# Tuning a Minibinder Against a Bacillales Acetyltransferase

The target was a putative ribosomal-protein-alanine acetyltransferase from Bacillales.

Target sequence: MGMVQMSEQQVYVRFPEEADARDLSELYKRNREFFERFSPSNKDEYYTEEHQLQAIKKSKIDMTEDRKYEFVICSKEDDRIIGSAGLTFVARGPLQSCMIGYSLDQAYNGKGYMTEAVMQVVRYAFEELKFHRIVGEVSPRNPGSIRVLEKAGFHKEGISRSNLKINGVWEDHQVLAIINPSGDV

Starting binder sequence: MTEGLSAAALSMFRRNLREYRKMSPEDKAEFRAWLATIPEPDPEDEDPEYEEAAAALRQAVARE

Co-folded model of the target and the binder:
């Protein structure tokens, strides 16, 4: 493995641990308004440390049941949690498909960190979880996220019209997908 | 039987049913076998939407 092929990574992903609950609560609180611009709102309970602890415990169960997979995104500089990502909507059998979602602390935007994190999650999904296909659905009002997915190798597959109500308004979403290059047809 | 599904469960149901209808008979059998591995929804579960979508799918594919 050469240095050119493995450019210096500035972030890494890992599974959440119970000790992360406070950091995740604080991450979501300080970014609440920013994240709600493109996603449905959560109840106030979601932002508490106790809720995040229970969510982490649930995520371990979900992973063993192949229902969904949760990750935290950490800065390599100081191991600080700066975001989260997840693989959801797992469909097996002949589909071997899931969806990807992610959030990054707005203080860390514009540095390529989300693209790096998405690529690490995609590699894990393809190499360890044996998915064939991963789908992302992105608000057209969030062109940064569309660029993240495209830079990570996703291609556009069309518009999911009026598929999610955000802040009282039904919105279209850009559908993007990436295909496992080592899968057979 | 999509009455009462959350938005997320309904999305999972519709997405998977659309793909199912395009499948070959062999792939349909494999998909049904996978669905059979998913537990029935537990009414005491706080987050049953995955199992609810799977249960709705089992009913829909059985009618086809």
């Amino acid at each position: 493995m050469g240095m050119v092929q493995m450019s210096e990574q500035q972030v890494y992903v890992r599974f959440p641990e119970e000790a992360d609950a406070r950091d995740l609560s604080e991450l979501y609180k300080r970014n609440r308004e920013f994240f709600e611009r493109f996603s449905p709102s959560n109840k106030d309970e979601y932002y508490t440390e106790e809720h995040q602890l229970q969510a982490i415990k649930k995520s371990k169960i979900d992973m063993t049941e192949d229902r969904k997979y949760e990750f935290v995104i950490c800065s390599k500089e100081d191991d600080r949690i700066i975001g989260s990502a997840g693989l959801t909507f797992v469909a097996r059998g002949p589909l071997q498909s899931c969806m990807i979602g992610y959030s990054l602390d707005q203080a860390y935007n514009g540095k390529g960190y989300m693209t790096e994190a998405v690529m690490q999650v995609v590699r894990y999904a393809f190499e360890e979880l044996k998915f064939h296909r991963i789908v992302g659905e992105v608000s057209p009002r969030n062109p940064g996220s569309i660029r993240v997915l495209e830079k990570a190798g996703f291609h556009k597959e069309g518009i999911s019209r009026s598929n999610l109500k955000i802040n009282g308004v039904w919105e279209d979403h850009q559908v993007l997908a990436i295909i496992n290059p080592s899968g057979d047809v | 039987m999509t009455e009462g599904l959350s938005a997320a469960a309904l999305s999972m149901f519709r997405r998977n049913l659309r793909e199912y209808r395009k499948m070959s008979p062999e792939d349909k059998a494999e998909f049904r076998a996978w669905l059979a591995t998913i537990p029935e929804p537990d009414p005491e579960d706080e987050d049953p939407e995955y199992e609810e979508a799977a249960a709705a799918l089992r009913q829909a594919v059985a009618r086809e």

All structures and binding effects described here were computed, and none was measured in an experiment.

## 1. Arg15Tyr and Arg63Glu

Introducing Arg15Tyr and Arg63Glu gave no real shift in predicted binding. In the binder's first helix, Arg15 had formed a salt bridge with target Glu137, whereas tyrosine hydrogen-bonded to and lay against target Arg133, plausibly an even trade. Position 63, in the third helix, had no lasting target contact either way. The starting design remained the running best.

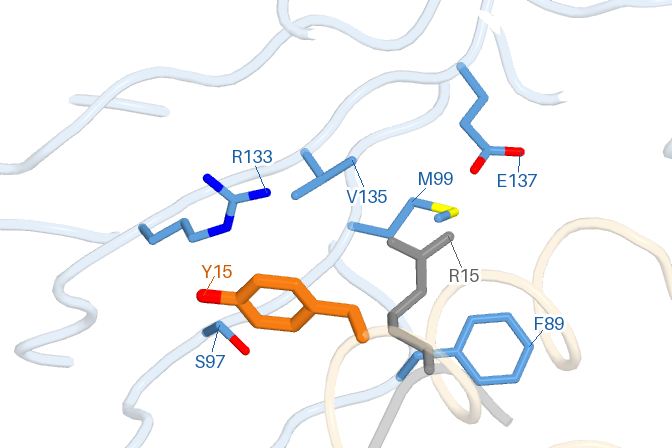
Arg15Tyr near target Arg133 and Glu137, with the old side chain in gray, the new one in orange and target residues in blue. Throughout, dashed lines are the polar contacts of just the one model drawn; only those that persist from model to model count as bonds in the text.

## 2. Arg15Tyr

The Arg15Tyr variant was expected to bind on par with the running best. Tyrosine again exchanged the bridge to target Glu137 for contact with target Arg133. Binder Ala7 and Ala9 also reached target Leu164 and Phe89, and binder Ser11 hydrogen-bonded to Glu137. The extra contacts brought no net gain, and the mutation was set aside.

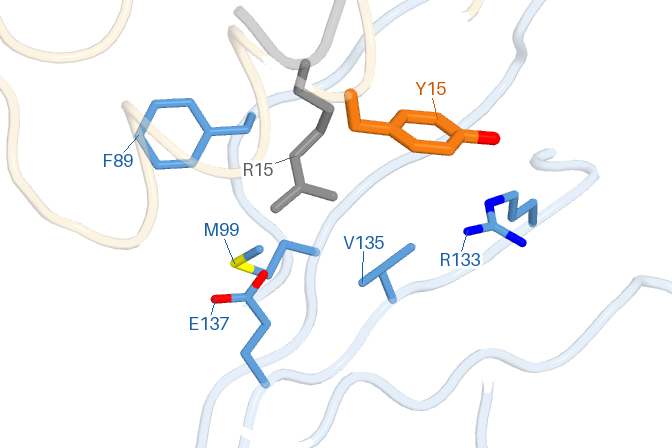
Arg15Tyr with target Phe89, Met99, Arg133, Val135 and Glu137.

## 3. Phe31Gln

With Phe31Gln, the binder was predicted to fall far short of the running best. Phe31, in the second helix, had rested against Pro94 and Leu95 in a target loop. With glutamine, the binder could not be placed reliably. A polar amide was probably a poor substitute for an aromatic ring on these nonpolar side chains, and phenylalanine stayed.

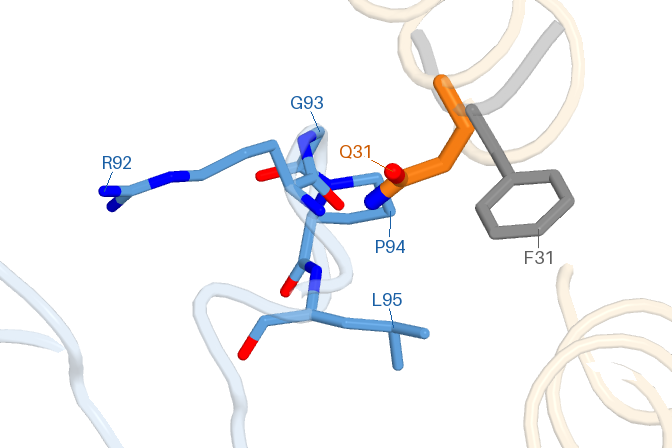
Phe31Gln, overlaid on the earlier design's pose, with target Arg92, Gly93, Pro94 and Leu95.

## 4. Pro48Ala

The Pro48Ala variant showed essentially unchanged binding in the model. Neither residue at this binder loop position kept a stable contact with the target, and the loop apparently managed without proline's rigidity. The running best stood.

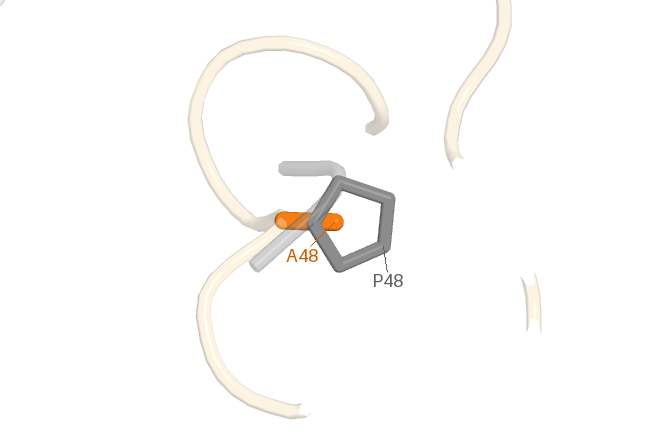
Pro48Ala, with no target residue close enough to be drawn.

## 5. Asn16Gln and Met23Glu

Introducing Asn16Gln and Met23Glu brought a steep decline in predicted binding. Asn16, in the first helix, had only grazed target Ala91 and Leu95, while Met23, in the following loop, had sat against target Pro94 and Leu95. The variant had no dependable pose and was dropped. A charge on that hydrophobic patch could have been costly, but neither mutation was tested alone.

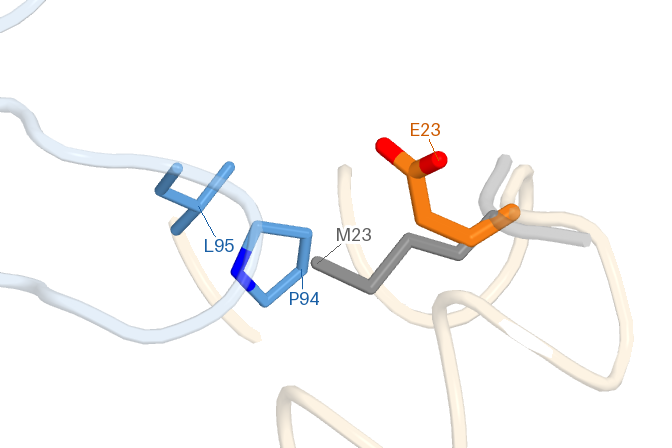
Met23Glu, overlaid on the earlier design's pose, beside target Pro94 and Leu95.

## 6. Arg15Leu and Asp47Glu

The variant with Arg15Leu and Asp47Glu was expected to bind more weakly than the running best. Leucine gave up the salt bridge to target Glu137 and hardly reached that residue. In the binder loop, Asp47 had brushed target Lys58, Arg67 and Lys68; the longer glutamate paired with Lys68 but approached the like-charged target Glu70. The pose also moved, making the loss hard to assign. Neither mutation was kept.

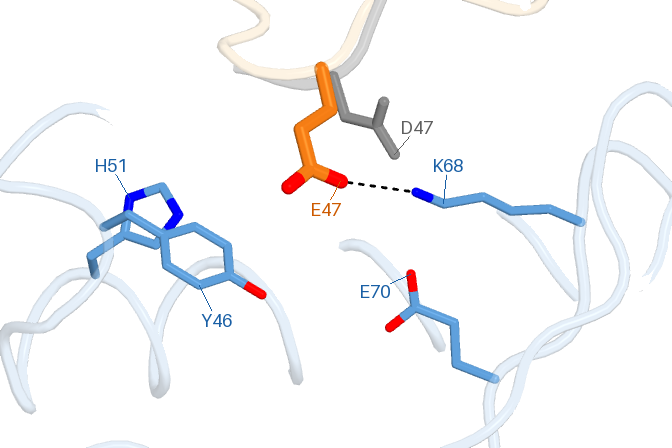
Asp47Glu, with the old binder overlaid on the new pose, near target Tyr46, His51, Lys68 and Glu70.

## 7. Arg15Pro and Asp27Lys

Given Arg15Pro and Asp27Lys, the binder badly underperformed the running best in the prediction. Arg15 had bridged to target Glu137, and Asp27, in the second helix, had leaned on target Pro94. No trustworthy pose remained, and the pair was discarded. A mid-helix proline breaks backbone hydrogen bonding, while lysine reversed a charge at the interface, so either could have been responsible.

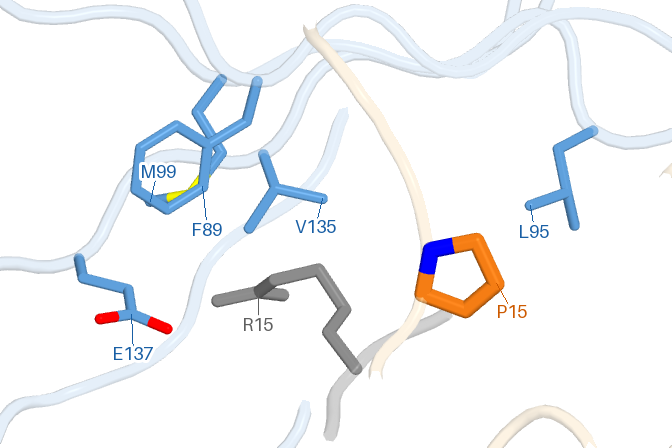
Arg15Pro, overlaid on the earlier design's pose, with target Phe89, Leu95, Met99, Val135 and Glu137.

## 8. Ala8Pro

The Ala8Pro variant showed improved predicted binding. Ala8, early in the first helix, had scarcely touched target Phe89, whereas proline packed against it. Proline is often tolerated in a helix's first turn, and here it may have added both rigidity and nonpolar surface. Binder Ala7, Ala9 and Ser11 also engaged target Leu164, Phe89 and Glu137, respectively, though they had done so without benefit in variant 2. This became the running best.

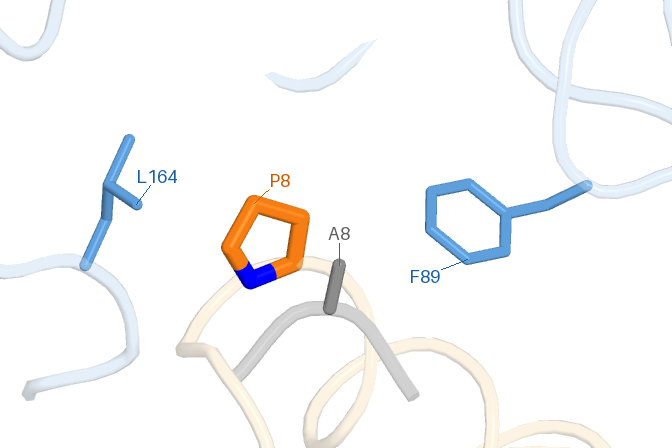
Ala8Pro with target Phe89 and Leu164.

## 9. Met23Trp

Introducing Met23Trp caused a large drop in predicted binding. Methionine had fitted against target Pro94 and Leu95, but with tryptophan the model found no convincing arrangement. Hydrophobicity alone was apparently insufficient: this spot may have needed a slim, flexible side chain. Met23 was retained.

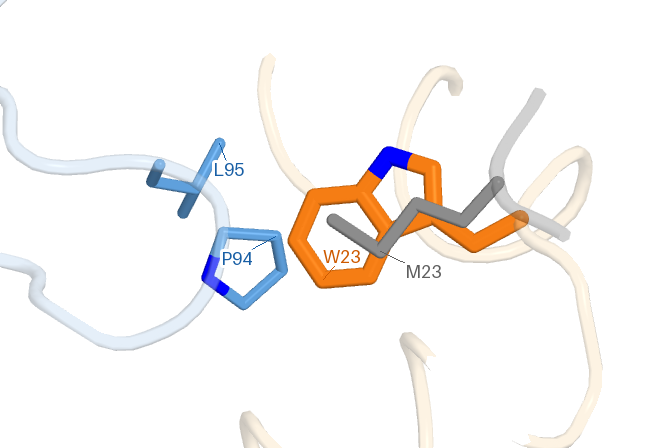
Met23Trp beside target Pro94 and Leu95.

## 10. Ser11Ala and Pro48Gln

The variant with Ser11Ala and Pro48Gln was predicted to bind less well than the running best. Removing the hydroxyl from Ser11, in the first helix, erased its hydrogen bond to target Glu137 and left only a faint touch on target Asn163. Gln48 lost proline's marginal contact with target Arg67, and binder Ala9 came off target Phe89. The missing hydrogen bond was a plausible cause, though not an isolated one. Both mutations were dropped.

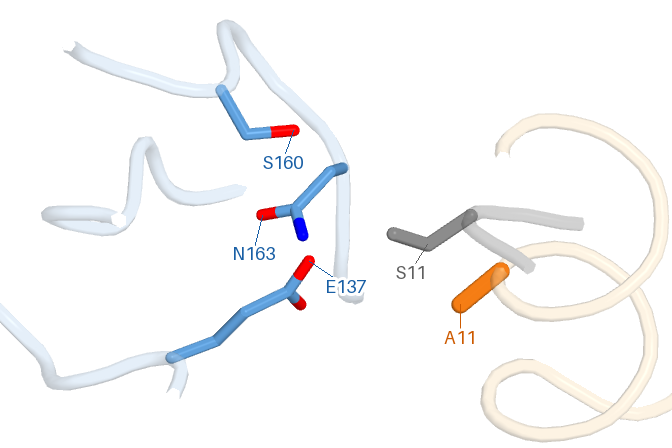
Ser11Ala with target Glu137, Ser160 and Asn163.

## 11. Ala7Ile

With Ala7Ile, the modelled binder underperformed the running best. Isoleucine, at the start of the first helix, kept alanine's contact with target Leu164 and also reached target Trp170. However, binder Ala9 left target Phe89, binder Asp47 lost a salt bridge to target Arg67, and binder Glu51 stopped packing against that arginine. The added bulk may have unsettled the wider fit, so alanine stayed.

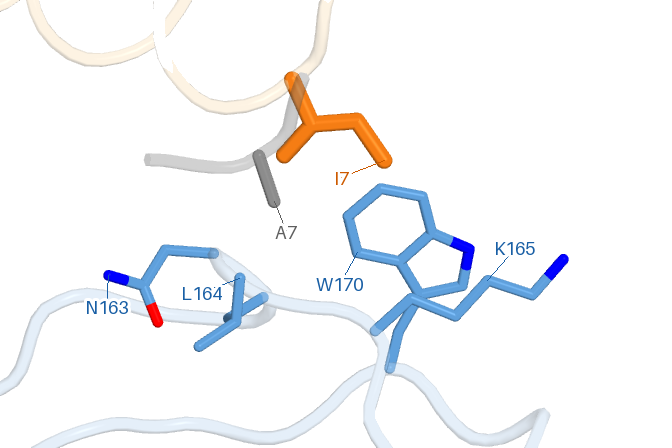
Ala7Ile with target Asn163, Leu164, Lys165 and Trp170.

## 12. Asp45Gly and Pro48Ala

The variant with Asp45Gly and Pro48Ala showed sharply reduced binding in the model. Both loop positions lost light contacts, Asp45 with target Lys58 and Arg67, and Pro48 with Arg67. Binder Glu46 and Asp47 engaged Lys58 instead, but Asp47 neared the like-charged target Asp62 and lost both its backbone hydrogen bond to Arg67 and its salt bridge to target Lys68.

Pro48Ala alone had been neutral on the starting design, which cast suspicion on the glycine or the combination, perhaps through a looser, less acidic loop. The pair was not kept.

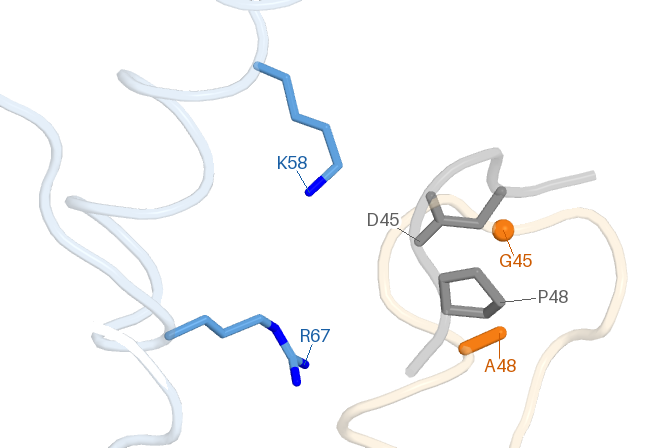
Asp45Gly and Pro48Ala with target Lys58 and Arg67.

## 13. Glu19Gln

Introducing Glu19Gln left predicted binding about where it was. Both side chains lay against target Leu95 from the first helix, suggesting that their shared length mattered more than charge. Binder Arg15 no longer sat close to the like-charged target Arg133, but this brought no clear benefit. The running best was unchanged.

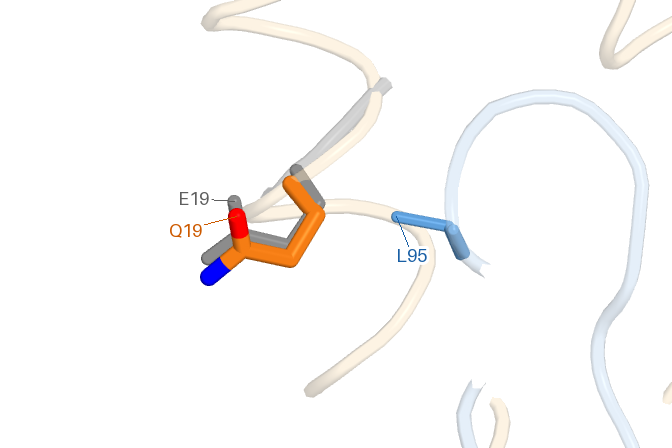
Glu19Gln beside target Leu95.

## 14. Pro48Ala and Ala53Trp

The variant with Pro48Ala and Ala53Trp was expected to bind more strongly than the running best. Ala53, in the third helix, had made no lasting contact, whereas tryptophan spread over target Phe89 and Val90. Ala48 gave up a glancing contact with target Arg67. Elsewhere, binder Pro8 switched from Phe89 to target Met99, binder Met12 reached target Val135, and the backbone hydrogen bond of binder Asp47 moved from Arg67 to target Lys58.

Covering nonpolar surface with a broad ring was a plausible source of the gain, although Ala53Trp was never tested alone. Both mutations joined Ala8Pro in the running best.

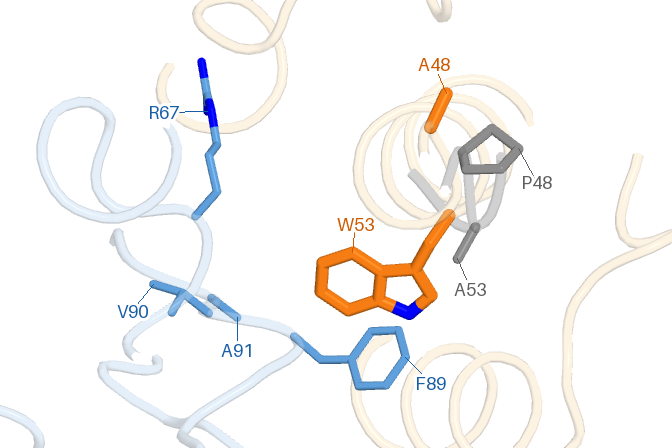
Ala53Trp and Pro48Ala with target Arg67, Phe89, Val90 and Ala91.

## 15. Asp47Glu

With Asp47Glu, the binder was predicted to perform much like the running best. Aspartate had met target Lys58 through packing, a salt bridge and a backbone hydrogen bond, and glutamate preserved only the packing. The contacts did not explain why this cost so little. Asp47 stayed.

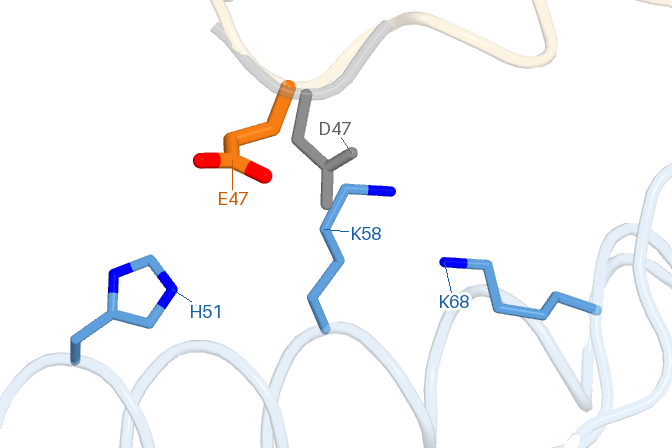
Asp47Glu with target His51, Lys58 and Lys68.

## 16. Arg15Tyr

The Arg15Tyr variant showed improved binding in the model. In the running best, binder Arg15 sat near target Arg133, one positive charge beside another. Tyrosine replaced this with a hydrogen bond and packing against Arg133. Binder Met12 also reached target Cys98, and the backbone of binder Asp47 returned to target Arg67.

On the starting design, the same mutation had sacrificed a salt bridge and been neutral. Here it appeared to relieve a repulsion instead, which could explain the difference. It was carried forward.

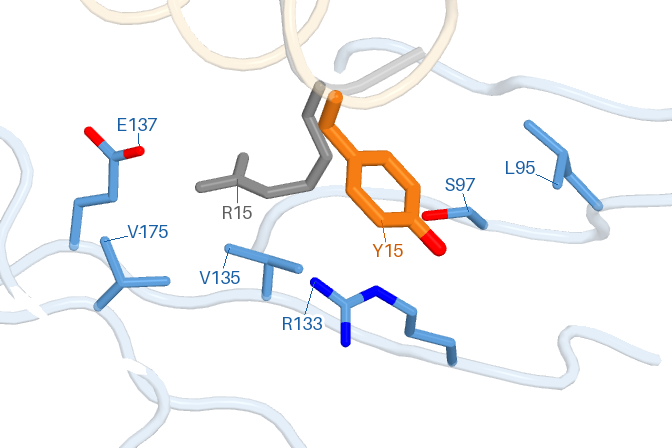
Arg15Tyr with target Leu95, Ser97, Arg133, Val135, Glu137 and Val175.

## 17. Tyr15Val and Glu19Asp

Introducing Tyr15Val and Glu19Asp produced a large decline in predicted binding. Valine lost tyrosine's hydrogen bond and only skimmed target Arg133, Val135 and Val175. Aspartate formed a salt bridge with Arg133 but gave up glutamate's packing on target Leu95, while binder Asp47 lost its bonds to target Arg67. Both replacements were shorter and less helix-friendly, and either may have loosened the fit. Neither was kept.

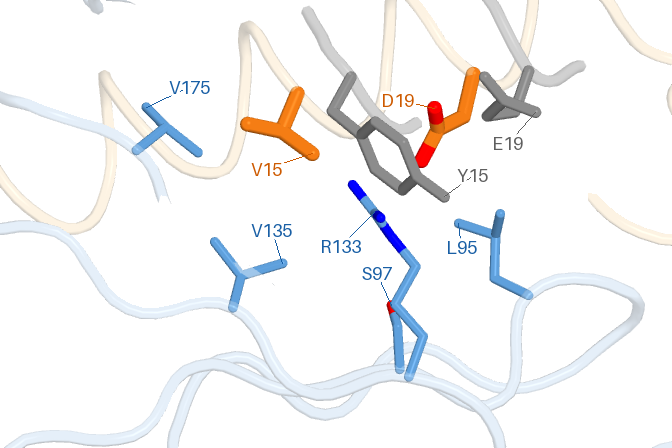
Tyr15Val and Glu19Asp with target Leu95, Ser97, Arg133, Val135 and Val175.

## 18. Ala48Gly and Trp53Tyr

The variant with Ala48Gly and Trp53Tyr was expected to bind far more weakly than the running best. Tyrosine still lay against target Phe89 and added a hydrogen bond to its backbone. Glycine lost alanine's slight contact with target Arg67, and neighboring binder Asp47 lost its salt bridge to target Lys58 and its backbone hydrogen bond to Arg67. A floppier loop, a smaller ring or both may have been responsible. The running best stood.

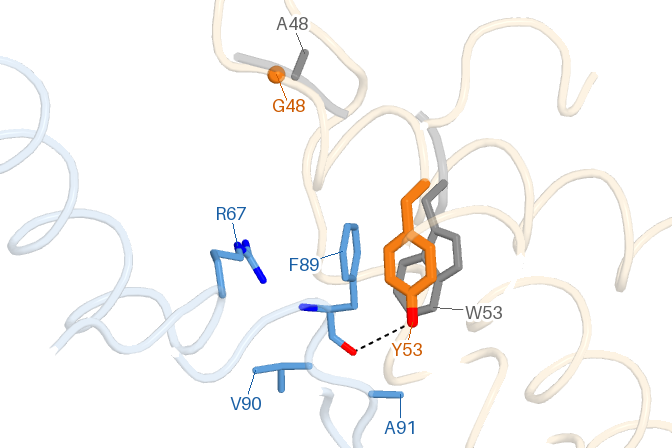
Trp53Tyr and Ala48Gly with target Arg67, Phe89, Val90 and Ala91.

## The final design

The best design overall was variant 16, carrying Ala8Pro, Arg15Tyr, Pro48Ala and Ala53Trp. It was predicted to bind far better than the starting design, with a confidently modelled interface.

Final binder sequence: MTEGLSAPALSMFRYNLREYRKMSPEDKAEFRAWLATIPEPDPEDEDAEYEEWAAALRQAVARE

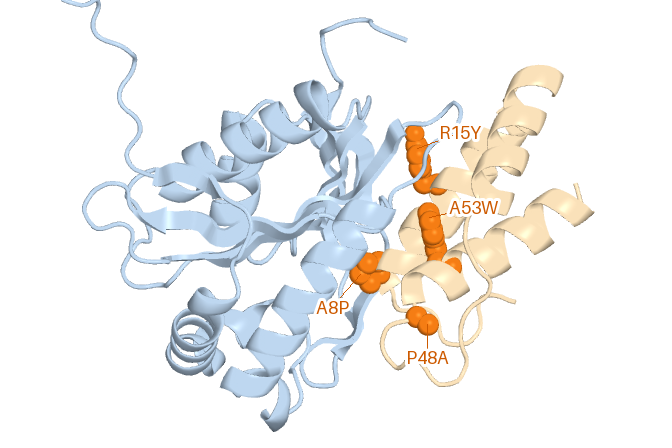
The whole final complex, with the target in pale blue, the binder in pale orange and side chains that differ from the start as orange spheres.

## What this target wants from a binder

The predictions favored nonpolar cover for the target loop from Phe89 to Leu95. Binder Met23 and Phe31 met Pro94 and Leu95, supported by a long side chain, glutamate or glutamine, at position 19. Binder Ala9, Met12, Tyr50 and Trp53 surrounded target Phe89, while binder Trp34 covered target Val90 to Arg92.

Along the first helix, they favored a small residue at position 7, proline at 8, a hydroxyl at 11 for target Glu137 and, in the final setting, tyrosine at 15 for target Arg133. Acidic binder Asp47 and Glu51 complemented the basic patch formed by target Lys58 and Arg67.

The predictions argued against glutamine at 31, tryptophan at 23 and isoleucine at 7. With less certainty, because these came in pairs, they also disfavored a charge at 23, proline or valine at 15, and glycine at 45 or 48. A new contact was most promising when it left the rest of the interface well seated.